# Mutating an antibody Fv against the flagellar secretion chaperone FliS

The starting design is an antibody Fv that sits against the helices of bacterial FliS, mostly through its heavy chain. Structures and effects on binding all come from prediction, with no laboratory test behind them.

Target: MVNAAYAVNAYTQTKVTTAYNPVDLIIMLYDGATDFLEKAATAIKMKEVVVKIKYIDKTMAIIEELLKALNFEVGGEIALNLQNLYLHMMRELVLANAKNDINKINHVISLLRNLREAWVQIRNQV

Starting design: VH: QVQLQQPGSELVRPGASVKLSCKASGYIFGVEPIHWVKQRPGQGLEWIGNILQILIHTNYNEKFKRKATLTVDTSSNTAYMELSSLTSEDSAVYFCTVLEEGYWGQGTSVTVSS VL: DVVMTQTPLSLPVSLGDQASISCRSSQSILDSDDNNSFHWYLQKPGQSPKLLIYKVSNRASGVPDRFSGSGSGTDFTLKISRVEAEDLGVYFCSQRLGSLTTFGGGTKLEIK

The predicted pose of the binder on its target:
Amino acid sequence: MVNAAYAVNAYTQTKVTTAYNPVDLIIMLYDGATDFLEKAATAIKMKEVVVKIKYIDKTMAIIEELLKALNFEVGGEIALNLQNLYLHMMRELVLANAKNDINKINHVISLLRNLREAWVQIRNQV
Amino acid sequence: QVQLQQPGSELVRPGASVKLSCKASGYIFGVEPIHWVKQRPGQGLEWIGNILQILIHTNYNEKFKRKATLTVDTSSNTAYMELSSLTSEDSAVYFCTVLEEGYWGQGTSVTVSS
Amino acid sequence: DVVMTQTPLSLPVSLGDQASISCRSSQSILDSDDNNSFHWYLQKPGQSPKLLIYKVSNRASGVPDRFSGSGSGTDFTLKISRVEAEDLGVYFCSQRLGSLTTFGGGTKLEIK
């Protein structure tokens, strides 16, 4: 079982130490994931295998926490949509890692950026 | 790669409603908003609103909040715009578009008979 | 609401001329979280609009390098260095600030 206790604590501390907004935490996770994937893409170009794996694994951990945080009772169709997208991202990253495929990394980055923008618009309306 | 299919025309009576469809192919996961745009004959483009399928989130031009209702059917990858209480001012071509990516439907010509 | 004022309304040209089209917003759109959400479209008669320039200055795929976009804050310009027949039509600017999008009124590029 992934040890969610540390990740949950990081969320709790972030909520206490920043002007809390759940949407802001989601945006920060997407930004962290995007940053890690940019580093993984660079590592592929530089043929630094250990660095590539490190940053893909960090991204996978973020996506796993986003998956675990989904509330299907309240979120309904939205939670299902997000689950399908996150599972797709994870499959693409597994393939990107195995094949050193920068195009698949950039695809996941584009999905994260689009989804980030959507959450920004929702944040501005609440 | 994204293709947006719209019916060519609709003829409707004043006071009625019409529901316009925009079927998307190559538009997976619904992470880009689908926008709706009005163009009257010989006129410019007027933004109606958008819908983001993945979060089922809508934004409206204030002018159209009481005129247009945007929905999506995730299972068929189809966006809808319902126009209510039709008048001759609603006679126009209506485009759906993934605006900032530059994918446009061919538009549906709505004619409200006077 | 952000108002996009596009000038000129009509721009008659001879083939080979340089053309310049302007859009002005009623408030700054480059100081927001939306960073450069300003785009240019071309609509030819009987067709849907097509994206020409995205994020102020980036040419869309297949757009010739005679098209260039520039601007910041409230003032944006599309330039065509040598007008060709295929460039004729109506040009629209668009902007997004937050969740709302607006279009300029359009500029018709036509032969003298």

Numbering is sequential along each chain. Heavy-chain CDR-H1 lies over target L85, H88, L111 and N114, while CDR-H2 reaches from target E77 and N81 across L115 to Q125. Light-chain R96 forms a salt bridge with target E117. Each step modifies the incumbent, the best design up to that point.

## CDR-H2 and its flanking contacts

Step 1 is heavy-chain I54T/H57F. I54 touches target N81, L82, L85 and L115, with a backbone hydrogen bond to N81. H57 meets target I122 and hydrogen-bonds to Q125. Binding-wise, the variant is predicted to be about unchanged, so the incumbent stays. T54 keeps only the backbone bond and L115, while F57 covers target A4, Q121, I122 and Q125. Losses and gains may cancel.

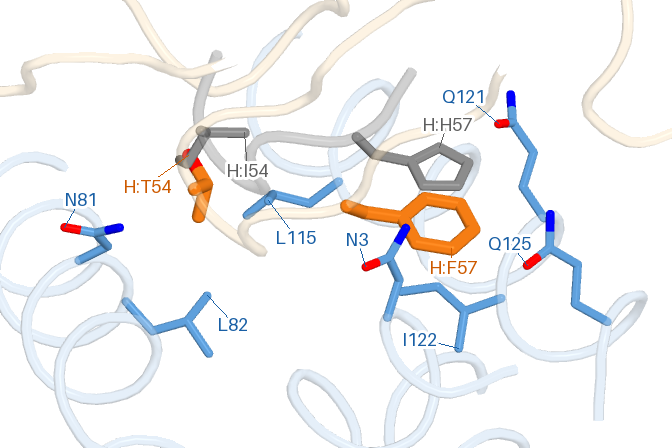
Heavy-chain I54T/H57F near target N81, L115 and I122, with old side chains gray, new ones orange and target residues blue. Here and below, any dashes link polar atoms that lie close in one sampled model; the text follows the consensus of the predictions, so the two can differ.

Step 2, heavy-chain E32Q/N59Y, replaces hydrogen-bond partners of target N114 and Q125, respectively. The variant is predicted to be strongly affinity-lowering and is dropped. It cannot be placed reliably on the target, so there are no contacts to explain the loss.

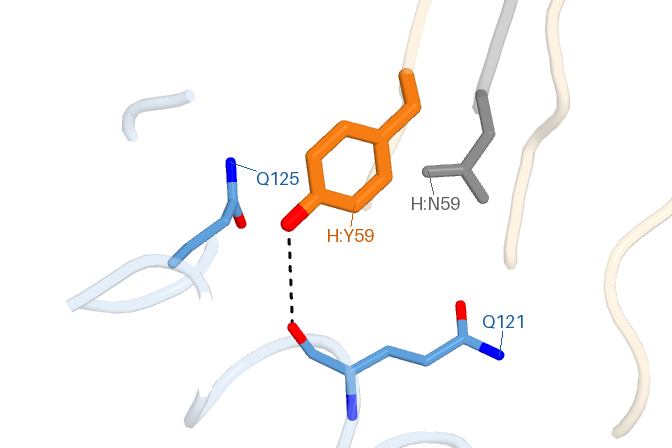
Heavy-chain N59Y with target Q121 and Q125.

Step 3 pairs heavy-chain I56F with light-chain R96L. I56 rests against target E77 and I78, and R96 holds the E117 salt bridge. The variant is expected to lose affinity and is set aside. F56 adds target V2 and Y6, but L96 makes no lasting contact. Losing the charge pair plausibly outweighs the extra aromatic surface.

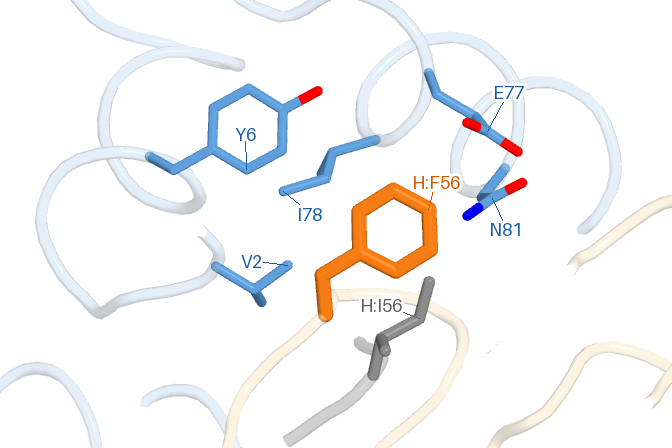
Heavy-chain I56F with target V2, Y6, E77 and I78.

## The helix from target N114 to Q125

Step 4 combines heavy-chain V31T with light-chain S99A. V31 touches target L85, L111 and N114, while S99 only grazes target Q121 and Q125. In the model, this binder outperforms the incumbent, and both mutations carry forward. T31 hydrogen-bonds to target N114, and A99 settles against Q121. Threonine offers a hydroxyl at roughly valine's size, which may suit this partly polar patch, though either mutation could be responsible.

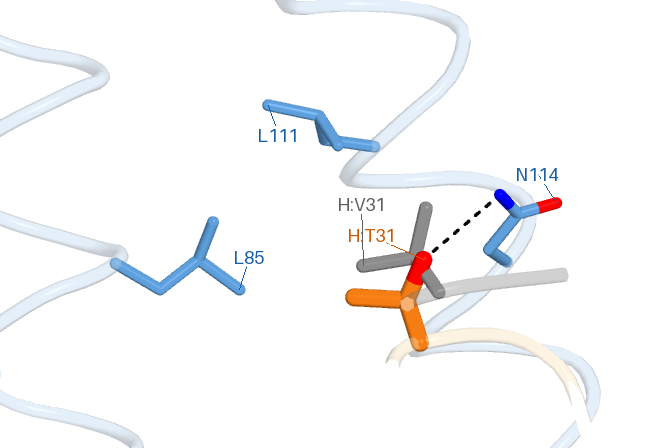
Heavy-chain V31T with target L85, L111 and N114.

Step 5 is heavy-chain L52V/I54T. L52 contacts target A118, and I54 still spans target N81, L82, L85 and L115. Introducing the pair is predicted to raise binding, making this the incumbent. V52 keeps target A118, and T54 keeps everything but L85. Heavy-chain F29 gains target H107 and L111, although heavy-chain H57 loses its bond to Q125. Smaller side chains may let both loops seat better.

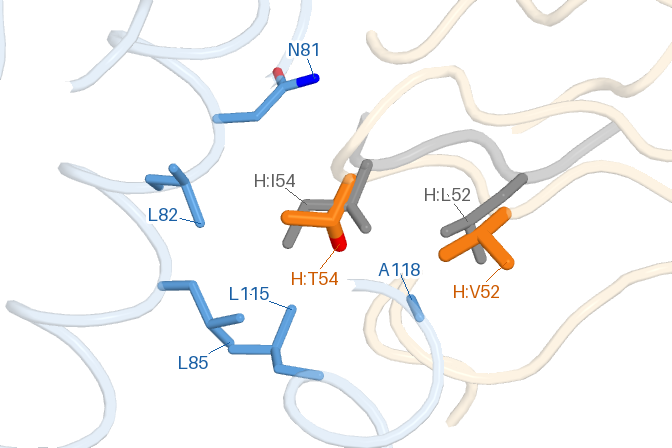
Heavy-chain L52V/I54T with target N81, L82, L115 and A118.

Step 6 joins heavy-chain H57I to light-chain R96K. H57 now lies against target Q121 and I122, and R96 pairs with target E117. Modelled binding is severely impaired, and the incumbent stands. K96 keeps the salt bridge, but I57 trades target Q121 for A118, and heavy-chain N59 loses its bond to Q125. A branched side chain may fit here less well than a flat ring.

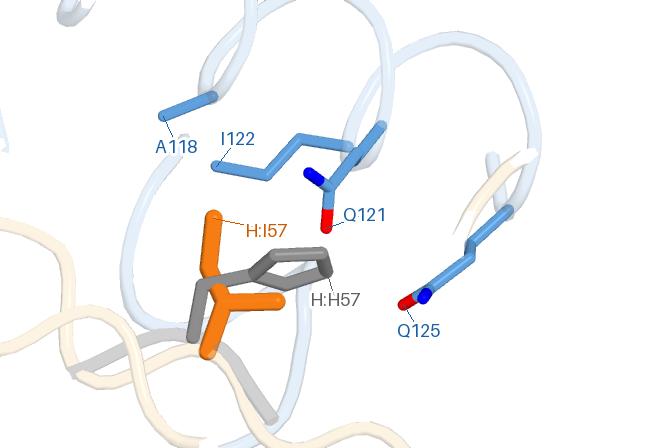
Heavy-chain H57I with target A118, Q121 and I122.

## Along the heavy-chain loops

Step 7 tries heavy-chain T54S/T58Y. T54 touches target N81, L82 and L115, whereas T58 just brushes target Q125. The pair is computed to be strongly affinity-lowering and is discarded. S54 retains only the backbone bond to target N81, and Y58 hardly reaches target N3. Removing threonine's methyl group probably leaves a gap beside the leucines.

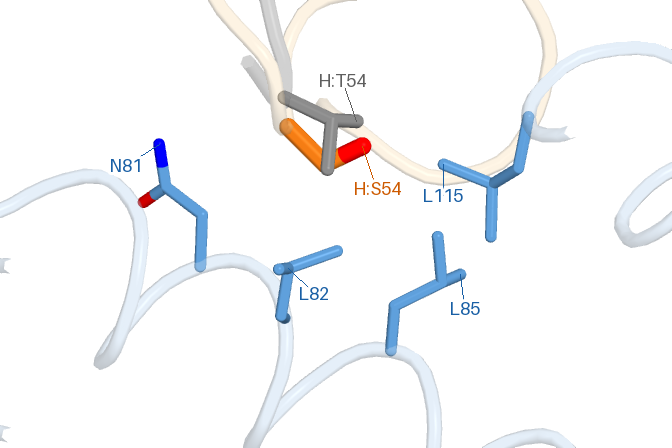
Heavy-chain T54S with target N81, L82 and L115.

Step 8 is heavy-chain N59Q with light-chain R96K. N59 hydrogen-bonds to target Q121 and Q125, and R96 to the carboxylate of target E117. The variant should lose affinity, by prediction, and is not kept. The salt bridge survives, but Q59 only skims both glutamines, and heavy-chain F29 loses target H88, H107 and L111. The longer amide may overshoot its partners, though lysine could also contribute.

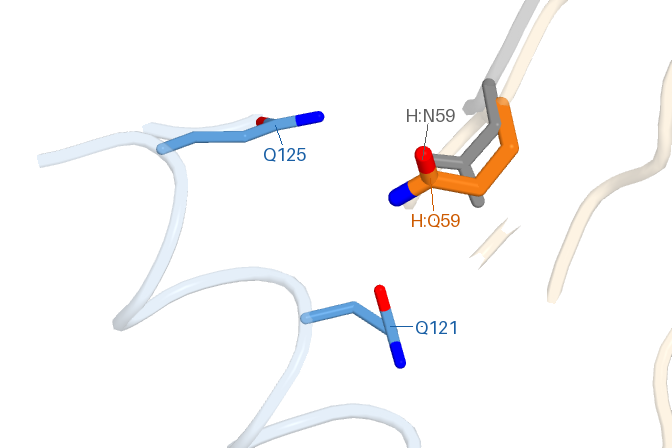
Heavy-chain N59Q with target Q121 and Q125.

Step 9 is heavy-chain G30N/T31V. G30 has no persistent contact, while T31 touches target L85 and L115 and hydrogen-bonds to N114. This binder is predicted to underperform the incumbent by a wide margin and is dropped. N30 finds no partner, V31 lacks the hydrogen bond, and heavy-chain F29 again leaves its patch. Both the hydroxyl and glycine's backbone freedom may help position the loop.

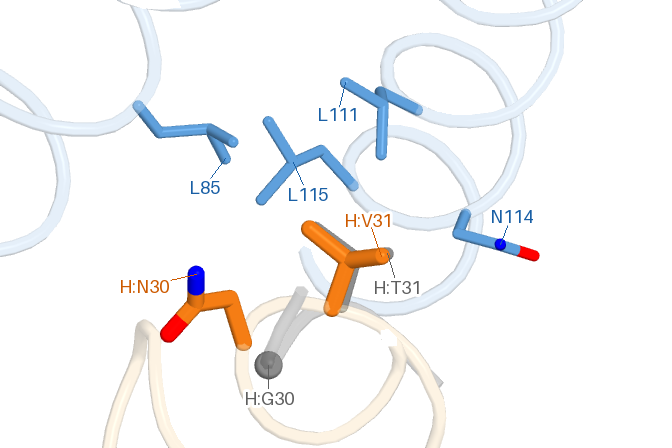
Heavy-chain G30N/T31V with target L85, L111, N114 and L115.

## Around target Q121 and Q125

Step 10 is heavy-chain I28Y/H57F. I28 makes no regular contact, and H57 touches target Q121 and I122. Introducing these is expected to raise binding greatly, and both enter the incumbent. F57 adds target A4 and Q125, and light-chain G98 gains a backbone hydrogen bond to target Q121. Y28 still has no consistent partner. The phenyl ring may help by bridging two helices, but H57F brought no net gain in step 1, so background or Y28 may matter too.

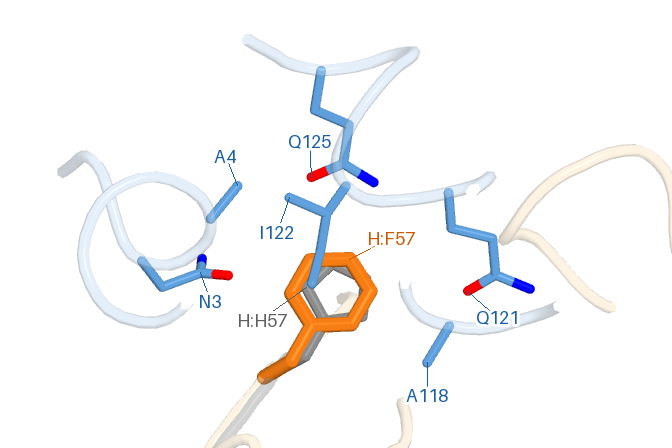
Heavy-chain H57F with target A4, Q121, I122 and Q125.

Step 11 is heavy-chain F57H/E101R. F57 holds those same target residues, while E101 in CDR-H3 has no stable contact. Binding-wise, the prediction is badly impaired, so the incumbent remains. H57 hydrogen-bonds to target Q121 but gives up A4 and Q125, and R101 finds no partner. This fits a preference for phenylalanine, although the charge reversal could act indirectly.

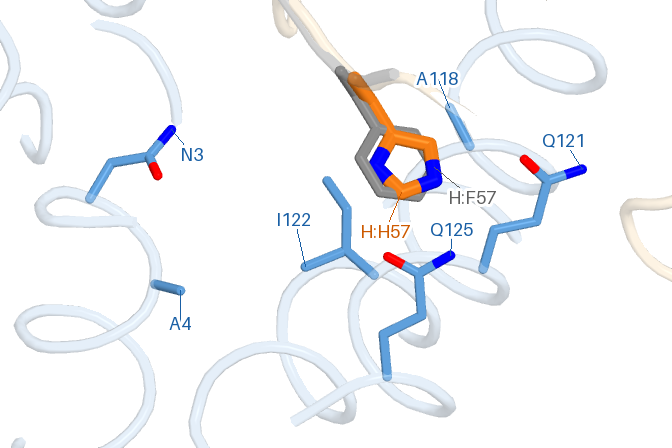
Heavy-chain F57H with target A4, Q121, I122 and Q125.

Step 12 tests heavy-chain Q53L/N59Y. Q53 only grazes target N81, and N59 bonds to target Q121 and Q125. The variant is modelled as affinity-lowering and is left behind. L53 remains marginal, Y59 leans on target Q125 without either hydrogen bond, and heavy-chain T54 loses its packing. A short amide seems better matched to the glutamines.

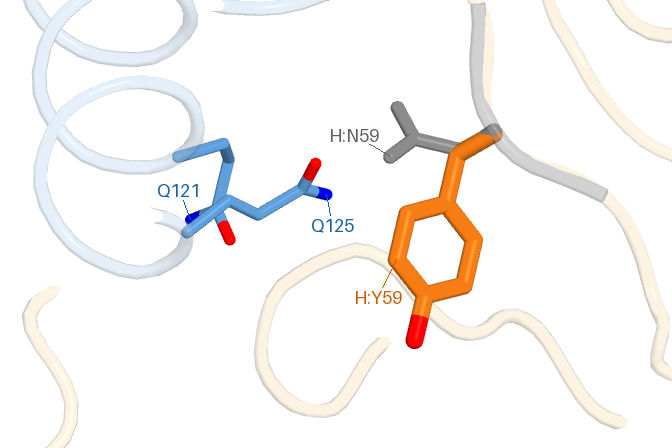
Heavy-chain N59Y beside target Q121 and Q125.

## The leucine-rich face

Step 13 is heavy-chain F29L/T54I. F29 sits among target H88, H107 and L111, and T54 against target N81, L82 and L115. The variant is predicted to lose much of its affinity and is dropped. Its placement is too uncertain to read contacts. Isoleucine was accommodated in the starting design, which casts suspicion on losing the ring.

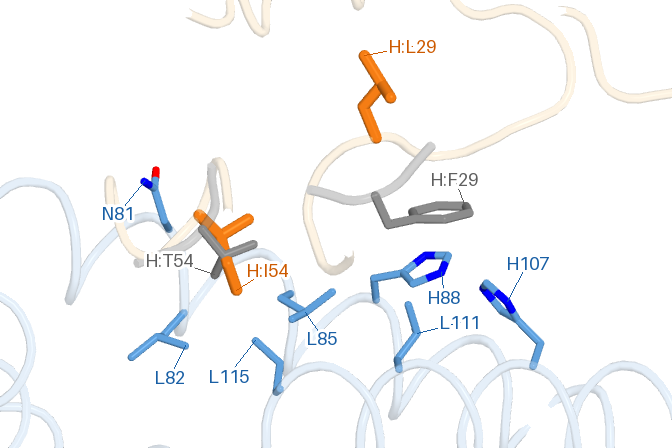
Heavy-chain F29L/T54I with target N81, H88, H107, L111 and L115.

Step 14 is heavy-chain E32W/T54S. E32 touches target N114, and T54 is seated as before. The binder is computed to underperform the incumbent, which stays. W32 reaches only target N114, CDR-H1 contacts rearrange, and S54 again keeps just its backbone bond. The repeat supports a role for the methyl group.

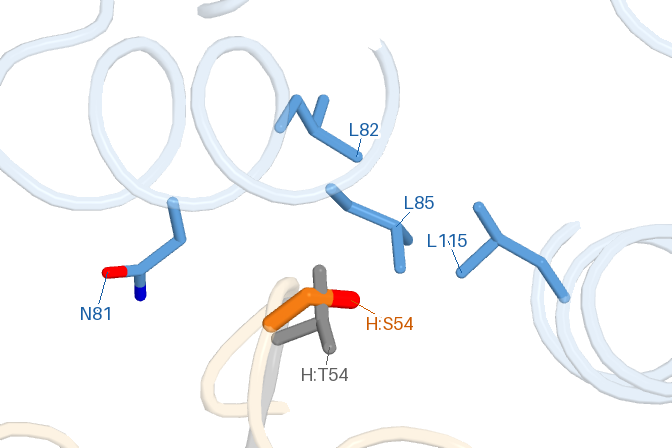
Heavy-chain T54S beside target N81, L82 and L115.

Step 15 is heavy-chain F29L/V52P. F29 occupies its histidine-lined patch, and V52 touches target A118. Introducing these is predicted to lower binding sharply, and neither is kept. No dependable binding arrangement emerges. F29L is shared with step 13, though proline could also distort CDR-H2.

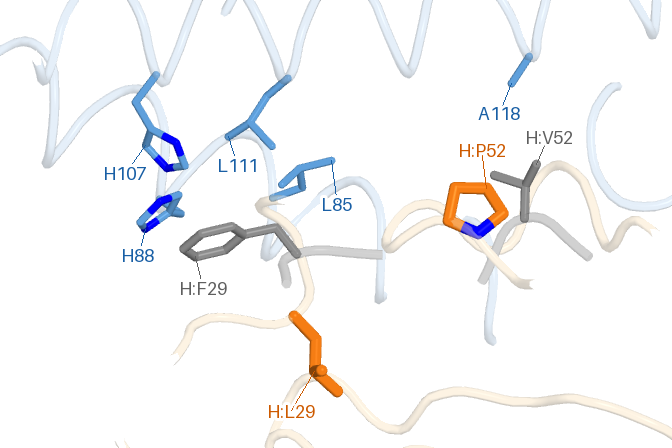
Heavy-chain F29L/V52P with target H88, H107, L111 and A118.

## What FliS wants from a binder

The best design comes from step 10 and carries heavy-chain I28Y/V31T/L52V/I54T/H57F and light-chain S99A. It is predicted to bind far better than the start, with a confidently modelled interface.

Final design: VH: QVQLQQPGSELVRPGASVKLSCKASGYYFGTEPIHWVKQRPGQGLEWIGNIVQTLIFTNYNEKFKRKATLTVDTSSNTAYMELSSLTSEDSAVYFCTVLEEGYWGQGTSVTVSS VL: DVVMTQTPLSLPVSLGDQASISCRSSQSILDSDDNNSFHWYLQKPGQSPKLLIYKVSNRASGVPDRFSGSGSGTDFTLKISRVEAEDLGVYFCSQRLGALTTFGGGTKLEIK

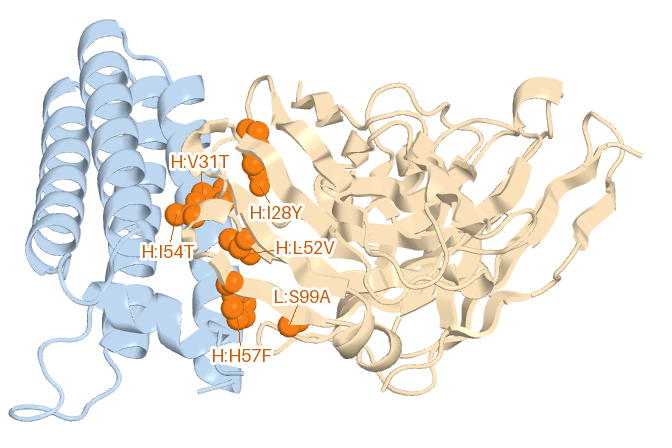
The final complex, with the target pale blue, the binder pale orange and mutated side chains as orange spheres.

Mutations always came in pairs, so individual preferences are inferences. On the heavy chain, the predictions favor phenylalanine at 29 against target H88, H107 and L111, and at 57 across target A4, Q121, I122 and Q125. They favor threonine at 31 for bonding to target N114, and compact branched residues at 52 and 54 beside target A118, L82 and L115. Heavy-chain L55 and I56 supply further nonpolar contact, and N59 bonds to both target glutamines. On the light chain, they favor arginine at 96 for target E117 and alanine at 99 against Q121.

The predictions argue against shrinking heavy-chain F29 or T54, enlarging heavy-chain N59, and replacing light-chain R96, even with lysine.